# Mutating a nanobody against a cubilin CUB domain

The target is a CUB domain of the *Drosophila melanogaster* cubilin homolog.

Target sequence: CDYKLNNEQGTITSPGYPNLTRSDRICTYTISTATNTVISLKRIDFQLTNGESDDDDNDECLTTNLRINDGLNRKILGPYCGKNQPEENFVSETNYLQLHLSTDVDSMGRGFKFEYRAL

Starting nanobody, numbered sequentially rather than by an antibody scheme: QVQLQESGGGLVQPGGSLRLSCAASGFTLYERPMSWVRQAPEKGLEWVSTISSFDDKTYYKDSVKGRFTVSRDNAKNTLYLQMNSLKPEDAAQYYCARNVTHKSISRLEGKGLRGQGTQVTVSS

A model of the two together, with the target as the first chain:
């Protein structure tokens, strides 16, 4: 799944939110806004975990995670899962921002919901 | 269609070195955690190493730490395992696997392995 978001504001939800779809895949959300803008990303909801096993694997976020990719791999934040949450309010350095959702068959949680806008 | 093709195995003496390759198709290797696993005769699959997506953080089984190095070449969509100071206990069929950690390795024993693997033999 690959989503292109070209509006100056919008809402982003994980597939199946608020019931995360359990599948072995990567979904990419690409946000592009007007030149000379930056992107404000507000976390509305975030819950990603992998199985009911030990918290140590969730602390490493190896197969179930969200990563925030600012400026085409210039700055990659995360991985986020479990107790490692993305910032409630994040502002990018550029007008180009990607969110990478990684899941597998053991992924659990509601998924995520963000709101973004160009500043 | 996801495919993984391992190569680079062979016969070496104890203390020798080999470099394994895993060519991936049907997905972008950089965007997935990738692991090396191995299987010796009479044993199940054993996790060896993992390289994380995007940030290239690496993880190793304690017995290979310091001797093995996992890496990838994103332009060639290829994963590597550099094996130095090889020991007889490292002899096994080596496979690469995507989206796998040491806790999820058992999912591979059925239909999880995509390639034929590559044999590493260390003379006694």
């Amino acid at each position: 799944c690959d989503y292109k978001l070209n509006n100056e504001q919008g809402t982003i939800t994980s597939p199946g939110y608020p019931n995360l779809t359990r599948s072995d895949r990567i979904c990419t959300y690409t946000i592009s806004t007007a030149t000379n803008t930056v992107i404000s990303l507000k976390r509305i909801d975030f819950q990603l975990t992998n199985g009911e096993s030990d918290d140590d694997d969730n602390d490493e976020c190896l197969t179930t995670n969200l990563r925030i990719n600012d400026g085409l791999n210039r700055k990659i934040l995360g991985p986020y899962c479990g107790k490692n949450q993305p910032e409630e309010n994040f502002v990018s350095e550029t007008n180009y921002l990607q969110l990478h959702l990684s899941t597998d068959v053991d992924s659990m949680g509601r998924g995520f919901k963000f709101e973004y806008r160009a500043l | 269609q996801v495919q993984l093709q391992e190569s680079g195995g062979g016969l070496v003496q104890p203390g020798g070195s080999l470099r394994l390759s895993c060519a991936a198709s049907g997905f972008t290797l950089y965007e997935r955690p990738m692991s090396w696993v191995r299987q010796a005769p009479e044993k199940g699959l054993e996790w060896v190493s993992t390289i994380s997506s995007f940030d290239d953080k690496t993880y190793y089984k304690d017995s290979v730490k310091g001797r093995f190095t996992v890496s990838r070449d994103n332009a060639k969509n290829t994963l590597y395992l550099q094996m130095n100071s090889l020991k007889p206990e490292d002899a096994a069929q080596y496979y690469c696997a995507r989206n796998v950690t040491h806790k999820s390795i058992s999912r591979l024993e059925g239909k999880g392995l995509r390639g034929q693997g590559t044999q590493v033999t260390v003379s006694s």

Every structure and every effect on binding below comes from computation, not experiment.

## Trial 1

The binder's Tyr59, in CDR2, rests against target Leu62. Is Tyr59Met likely to make the binder stickier?

No, it is predicted to be less sticky, so the starting design remains the running best. Methionine only grazes Leu62, suggesting that a broad ring covers this loop leucine better than a flexible chain.

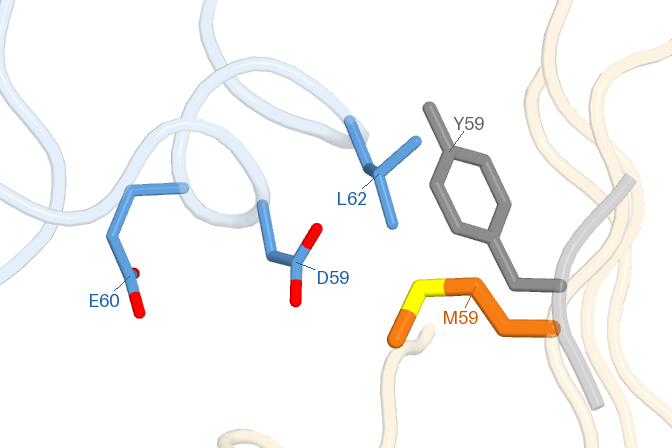
Tyr59Met beside target Asp59, Glu60 and Leu62, with the old side chain gray, the new one orange and target residues blue. The close-ups each come from a single predicted structure, whose polar contacts are dashed; the text follows the consensus of the predictions, so the two can differ.

## Trial 2

In CDR2, binder Ser53 hydrogen-bonds to target Arg67, and binder Asp55 forms a salt bridge with it. CDR3's Lys103 brushes target Ser53. Does Ser53Arg/Asp55Asn/Lys103Asn retain, exceed or fall short of the running best's binding?

It is predicted to fall far short, and no reliable pose emerges. Removing a negative charge and adding a positive one beside Arg67 plausibly causes repulsion, though no mutation is tested separately.

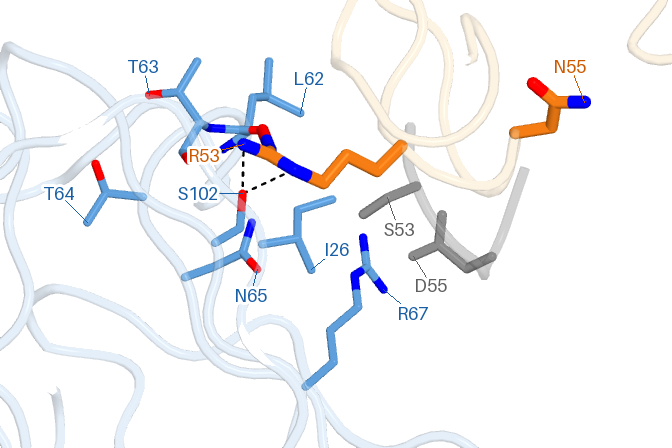
Ser53Arg and Asp55Asn near target Leu62, Asn65 and Arg67.

## Trial 3

Binder Asn99, in CDR3, touches target Thr63 and hydrogen-bonds to the target's Asp24 and Thr103 backbone. Is Asn99Lys bad news for binding?

Yes, predicted binding suffers. The variant cannot be placed with confidence, so contacts offer no explanation, but lysine may be too long for this spot.

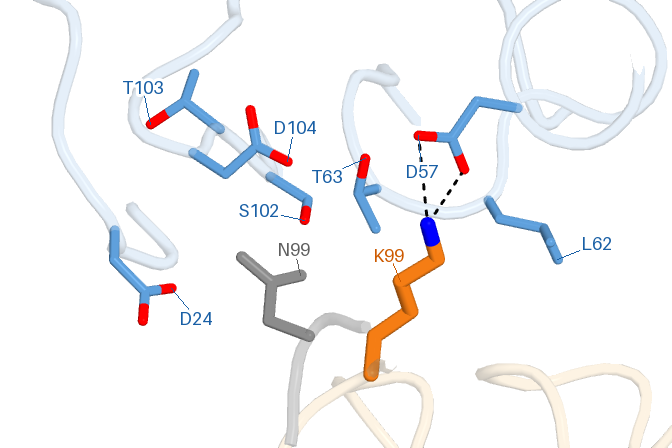
Asn99Lys among target Asp24, Thr63 and Thr103.

## Trial 4

Binder Ser53 holds target Arg67 through both backbone and side-chain hydrogen bonds. What is Ser53Val likely to do to binding?

It is expected to diminish it greatly, and the pose becomes uncertain. Valine is branched and has no hydroxyl, so serine's small size, its hydrogen bonding or both probably matter beside this target strand.

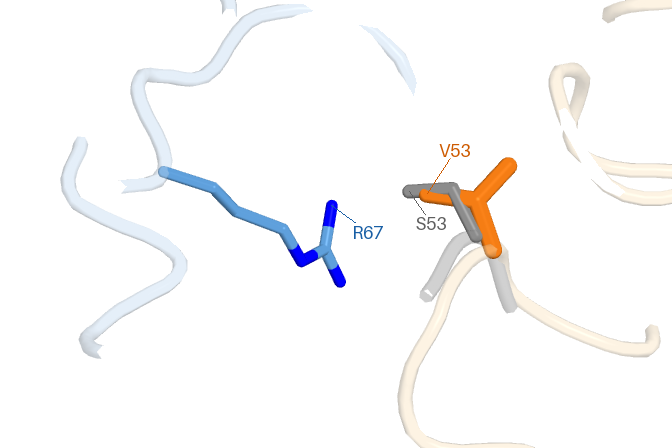
Ser53Val next to target Arg67.

## Trial 5

Binder Tyr30, in CDR1, skims target Asn73 and Ile76, while binder Tyr59 leans on target Leu62. How would you describe the impact of Tyr30Arg/Tyr59Trp on binding?

The predicted impact is positive, and both mutations enter the running best. Arg30 hydrogen-bonds to Asn73, and Trp59's larger ring covers target Glu60 as well as Leu62. Binder Arg32 gains hydrogen bonds to the target's Ser102 and Thr103 backbone, while binder Ser52 and Asn99 lose theirs to target Arg67 and Asp24, respectively. Either mutation could explain the gain.

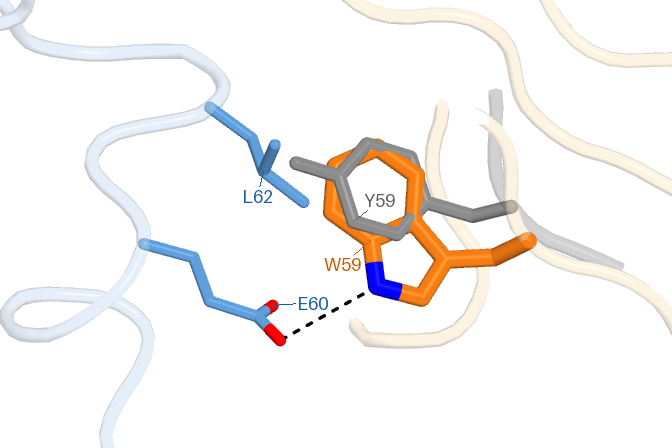
Tyr59Trp with target Glu60 and Leu62.

## Trial 6

Binder Ser104, in CDR3, makes no lasting contact with the target. Is Ser104Lys likely to make the binder stickier?

No, predicted binding is about unchanged, and serine stays. Lysine hydrogen-bonds to target Asn50 and forms salt bridges with target Asp104 and Asp106. The cost of stripping water from these charges may cancel their attraction.

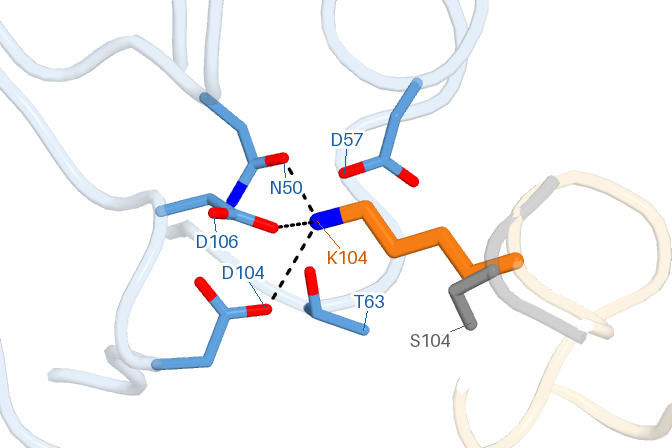
Ser104Lys near target Asn50, Asp104 and Asp106.

## Trial 7

Binder Arg30 hydrogen-bonds to target Asn73. Does the reversion Arg30Tyr retain, exceed or fall short of the running best's binding?

It falls short in the prediction. Tyrosine again only skims target Asn73 and Ile76, and binder Arg32 loses its new hydrogen bonds, although binder Asn99 regains its bond to target Asp24. Since Trp59 remains in the binder, Arg30 evidently contributes in its own right, perhaps by helping to position CDR1.

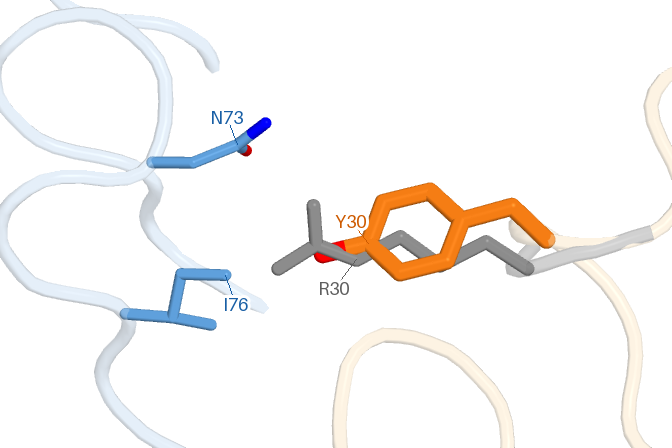
Arg30Tyr beside target Asn73 and Ile76.

## Trial 8

Binder Arg30 and Ser53 hydrogen-bond to target Asn73 and Arg67, respectively. Is Arg30Thr/Ser53Glu bad news for binding?

Yes, modelled binding weakens. Thr30 finds no stable partner, and Glu53 merely brushes target Leu62 and Asn65 instead of pairing with Arg67. Both losses may count, and a complementary charge seems little use without suitable geometry.

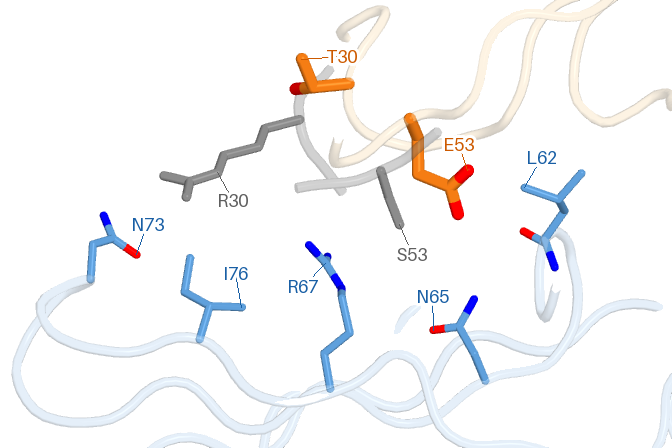
Arg30Thr/Ser53Glu with target Leu62, Asn65, Arg67 and Asn73.

## Trial 9

Binder Lys103 now lightly touches target Glu60. What is Lys103Ser likely to do to binding?

It is predicted to diminish it. Serine makes only glancing contact with target Asp57, so the contacts explain little. Lysine may supply longer-range attraction to this acidic stretch.

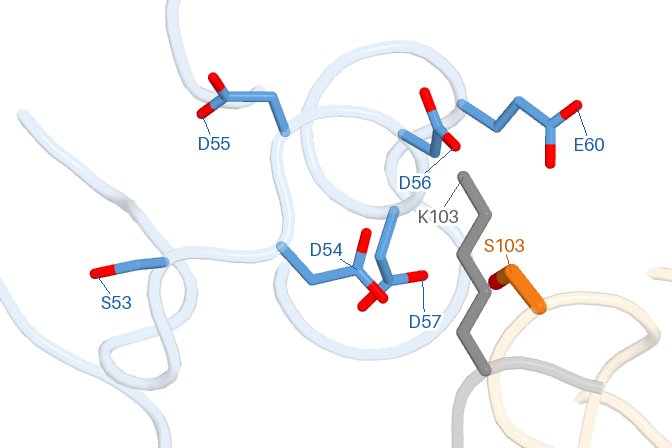
Lys103Ser near target Asp54, Asp56, Asp57 and Glu60.

## Trial 10

Binder Pro33, in CDR1, sits against target Thr63. Binder Asn99 now only grazes target Asp24, Thr63 and Asp104, and binder Ser104 has no regular partner. How would you describe the impact of Pro33Leu/Asn99Gly/Ser104Lys?

The computed effect on binding is positive, and all three are carried forward. Leu33 packs against target Leu62, and Gly99 scarcely meets Thr63. Lys104 hydrogen-bonds to target Asn50 and pairs with target Asp57, Asp104 and Asp106. Ser104Lys alone is neutral in trial 6, so the gain probably needs leucine's hydrophobic contact, the room glycine leaves, or the combination.

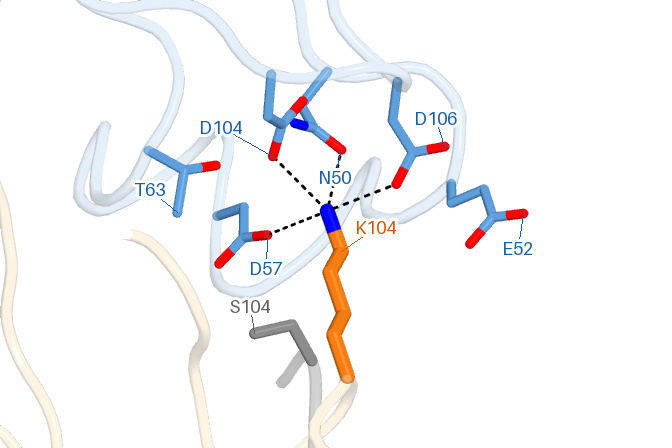
Ser104Lys among target Asn50, Asp57, Asp104 and Asp106.

## Trial 11

Binder Gly99 has just a faint contact with target Thr63. Is Gly99Tyr likely to make the binder stickier?

No, it is expected to be less sticky. Tyrosine presses on target Asp24, and binder Arg32 loses its salt bridge there, although binder Arg107 gains one. Together with Asn99Lys, this suggests that large side chains at position 99 crowd their neighbors.

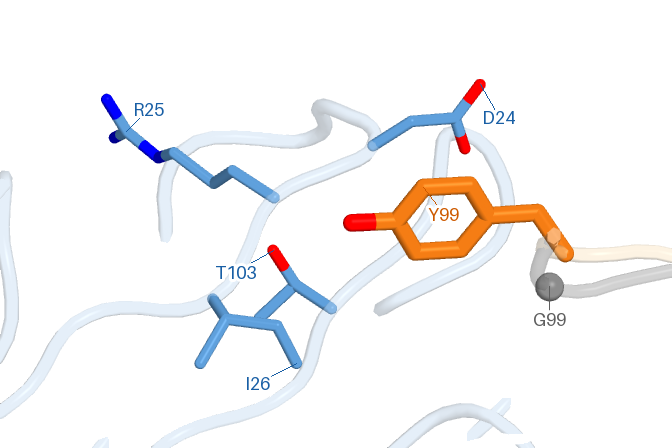
Gly99Tyr beside target Asp24, Arg25, Ile26 and Thr103.

## Trial 12

Binder Arg98, in CDR3, forms a salt bridge with target Asp24. Does Arg98Phe retain, exceed or fall short of the running best's binding?

Its computed binding falls short. Phenylalanine makes no persistent contact, and binder Arg32 loses hydrogen bonds to the target's Ser102 and Arg25 backbone. A nonpolar ring apparently cannot replace a charged hydrogen-bond donor here.

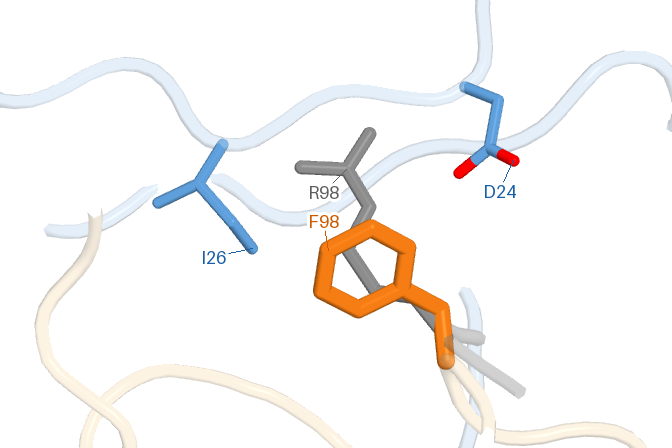
Arg98Phe with target Asp24 and Ile26.

## Trial 13

Binder Ser53 and Asp55 hold target Arg67, while binder Lys104 engages target Asn50, Asp57, Asp104 and Asp106. Is Ser53Lys/Asp55Ser/Lys104Arg bad news for binding?

Yes, predicted binding suffers badly, with no trustworthy pose. As in trial 2, a positive charge arrives beside Arg67 while its acidic partner disappears. That seems a likelier cause than the conservative Lys104Arg, though this trial cannot separate them.

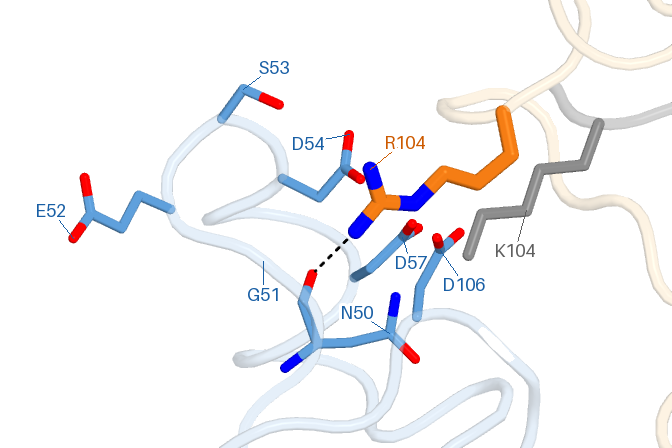
Lys104Arg near target Asn50, Glu52, Asp57 and Asp106.

## Trial 14

Binder Arg32 pairs with target Asp24, touches target Ile26, and hydrogen-bonds to the target's Ser102 and its Arg25 and Thr103 backbones. Binder Ser53 bonds to target Arg67, and binder Phe54 lies across target Arg67, Ile76 and His100. What is Arg32Gln/Ser53Tyr/Phe54Arg likely to do to binding?

It is predicted to diminish it sharply, and no dependable placement is found. Losing Ser53 could suffice, judging by trial 4, and exchanging a ring for a positive charge near Arg67 may add to the damage.

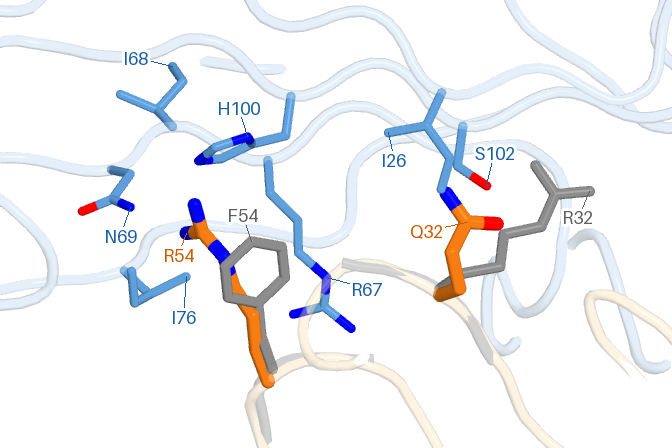
Phe54Arg and Arg32Gln laid onto the earlier design's pose, with target Ile26, Arg67, Ile76 and His100.

## Trial 15

Binder Arg30 now rests on target Asn73, binder Arg98 pairs with target Asp24, and CDR3's Thr101 meets target Leu62. How would you describe the impact of Arg30Asn/Arg98His/Thr101His?

The expected impact on binding is negative. His101 keeps the Leu62 contact, but Asn30 and His98 disengage. The shorter side chains probably lack arginine's reach, consistent with the cost of replacing either arginine alone.

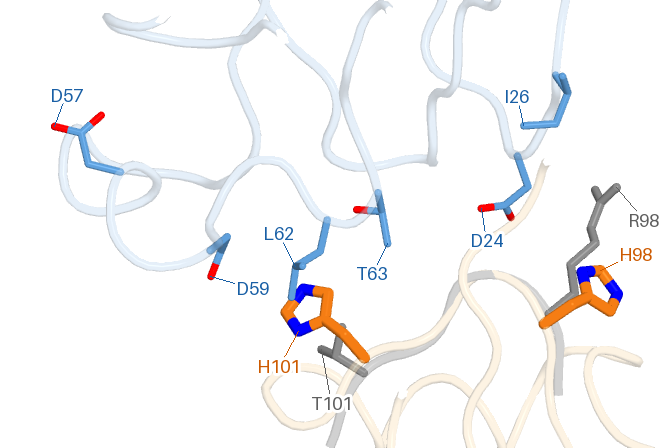
Thr101His and Arg98His with target Asp24, Leu62 and Thr63.

## Trial 16

Binder Lys104 engages target Asn50, Asp57, Asp104 and Asp106, and CDR3's Arg107 pairs with target Glu52 and Asp106. Is Lys104Arg/Arg107Val likely to make the binder stickier?

No, modelled binding stays about level, and the running best stands. Arg104 keeps the Asp106 bridge and hydrogen-bonds to target Thr63, while Val107 hardly reaches the target. New contacts elsewhere, including a bridge from binder Arg32 to target Asp104, may offset the losses.

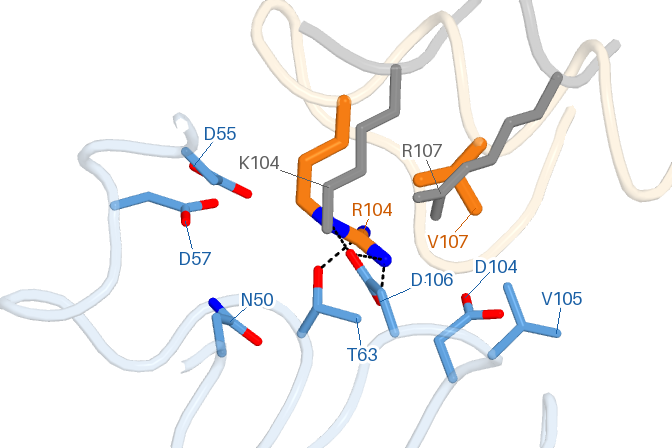
Lys104Arg/Arg107Val near target Thr63, Asp104, Val105 and Asp106.

## Trial 17

Binder Arg32 still bridges to target Asp24, touches target Ile26, and hydrogen-bonds to target Arg25, Ser102 and Thr103. Does Arg32Tyr retain, exceed or fall short of the running best's binding?

It is predicted to exceed it, and the mutation is kept. Tyrosine lies against Arg25 and Ile26 and hydrogen-bonds to the Ile26 backbone. Binder Arg98 trades its Asp24 salt bridge for a bond to that residue's backbone. A rigid ring may suit this loop better than a flexible charge, despite making fewer polar links.

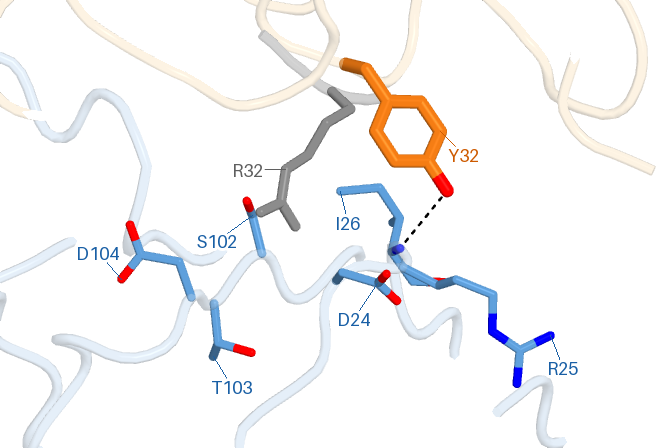
Arg32Tyr beside target Asp24, Arg25 and Ile26.

## What the target wants

The overall best design carries Tyr30Arg/Arg32Tyr/Pro33Leu/Tyr59Trp/Asn99Gly/Ser104Lys. It is predicted to bind far better than the start, with moderate confidence in the modelled interface.

Final sequence: QVQLQESGGGLVQPGGSLRLSCAASGFTLREYLMSWVRQAPEKGLEWVSTISSFDDKTWYKDSVKGRFTVSRDNAKNTLYLQMNSLKPEDAAQYYCARGVTHKKISRLEGKGLRGQGTQVTVSS

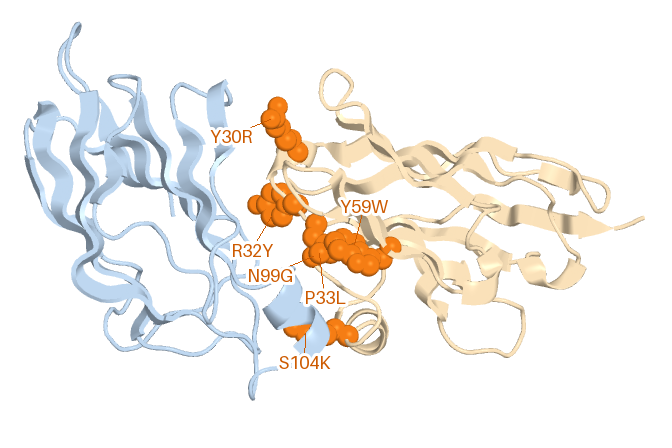
The final complex, with the target pale blue, the binder pale orange and side chains that differ from the start as orange spheres.

In CDR2, the predictions favor a small hydroxyl at 53, a ring at 54 and an acid at 55, all surrounding target Arg67. Only Ser53 is tested alone, and every variant replacing it fares worse. They also favor an aromatic residue at binder position 59 over target Leu62, which binder Leu33 and Thr101 help cover.

In CDR1, they favor Arg30 by target Asn73 and Tyr32 against target Arg25 and Ile26. In CDR3, they favor Arg98 by target Asp24, a small residue at 99, and Lys103, which ends up paired with target Asp54 and Asp56. Binder Lys104 and Arg107 also meet acidic partners, but adding or trading salt bridges there changes predicted binding little on its own.

The changes to avoid in the binder, by these predictions, are replacing Ser53, placing positive charge near target Arg67, adding bulk at 99, and giving up Arg30, Arg98, Lys103 or the ring at 59.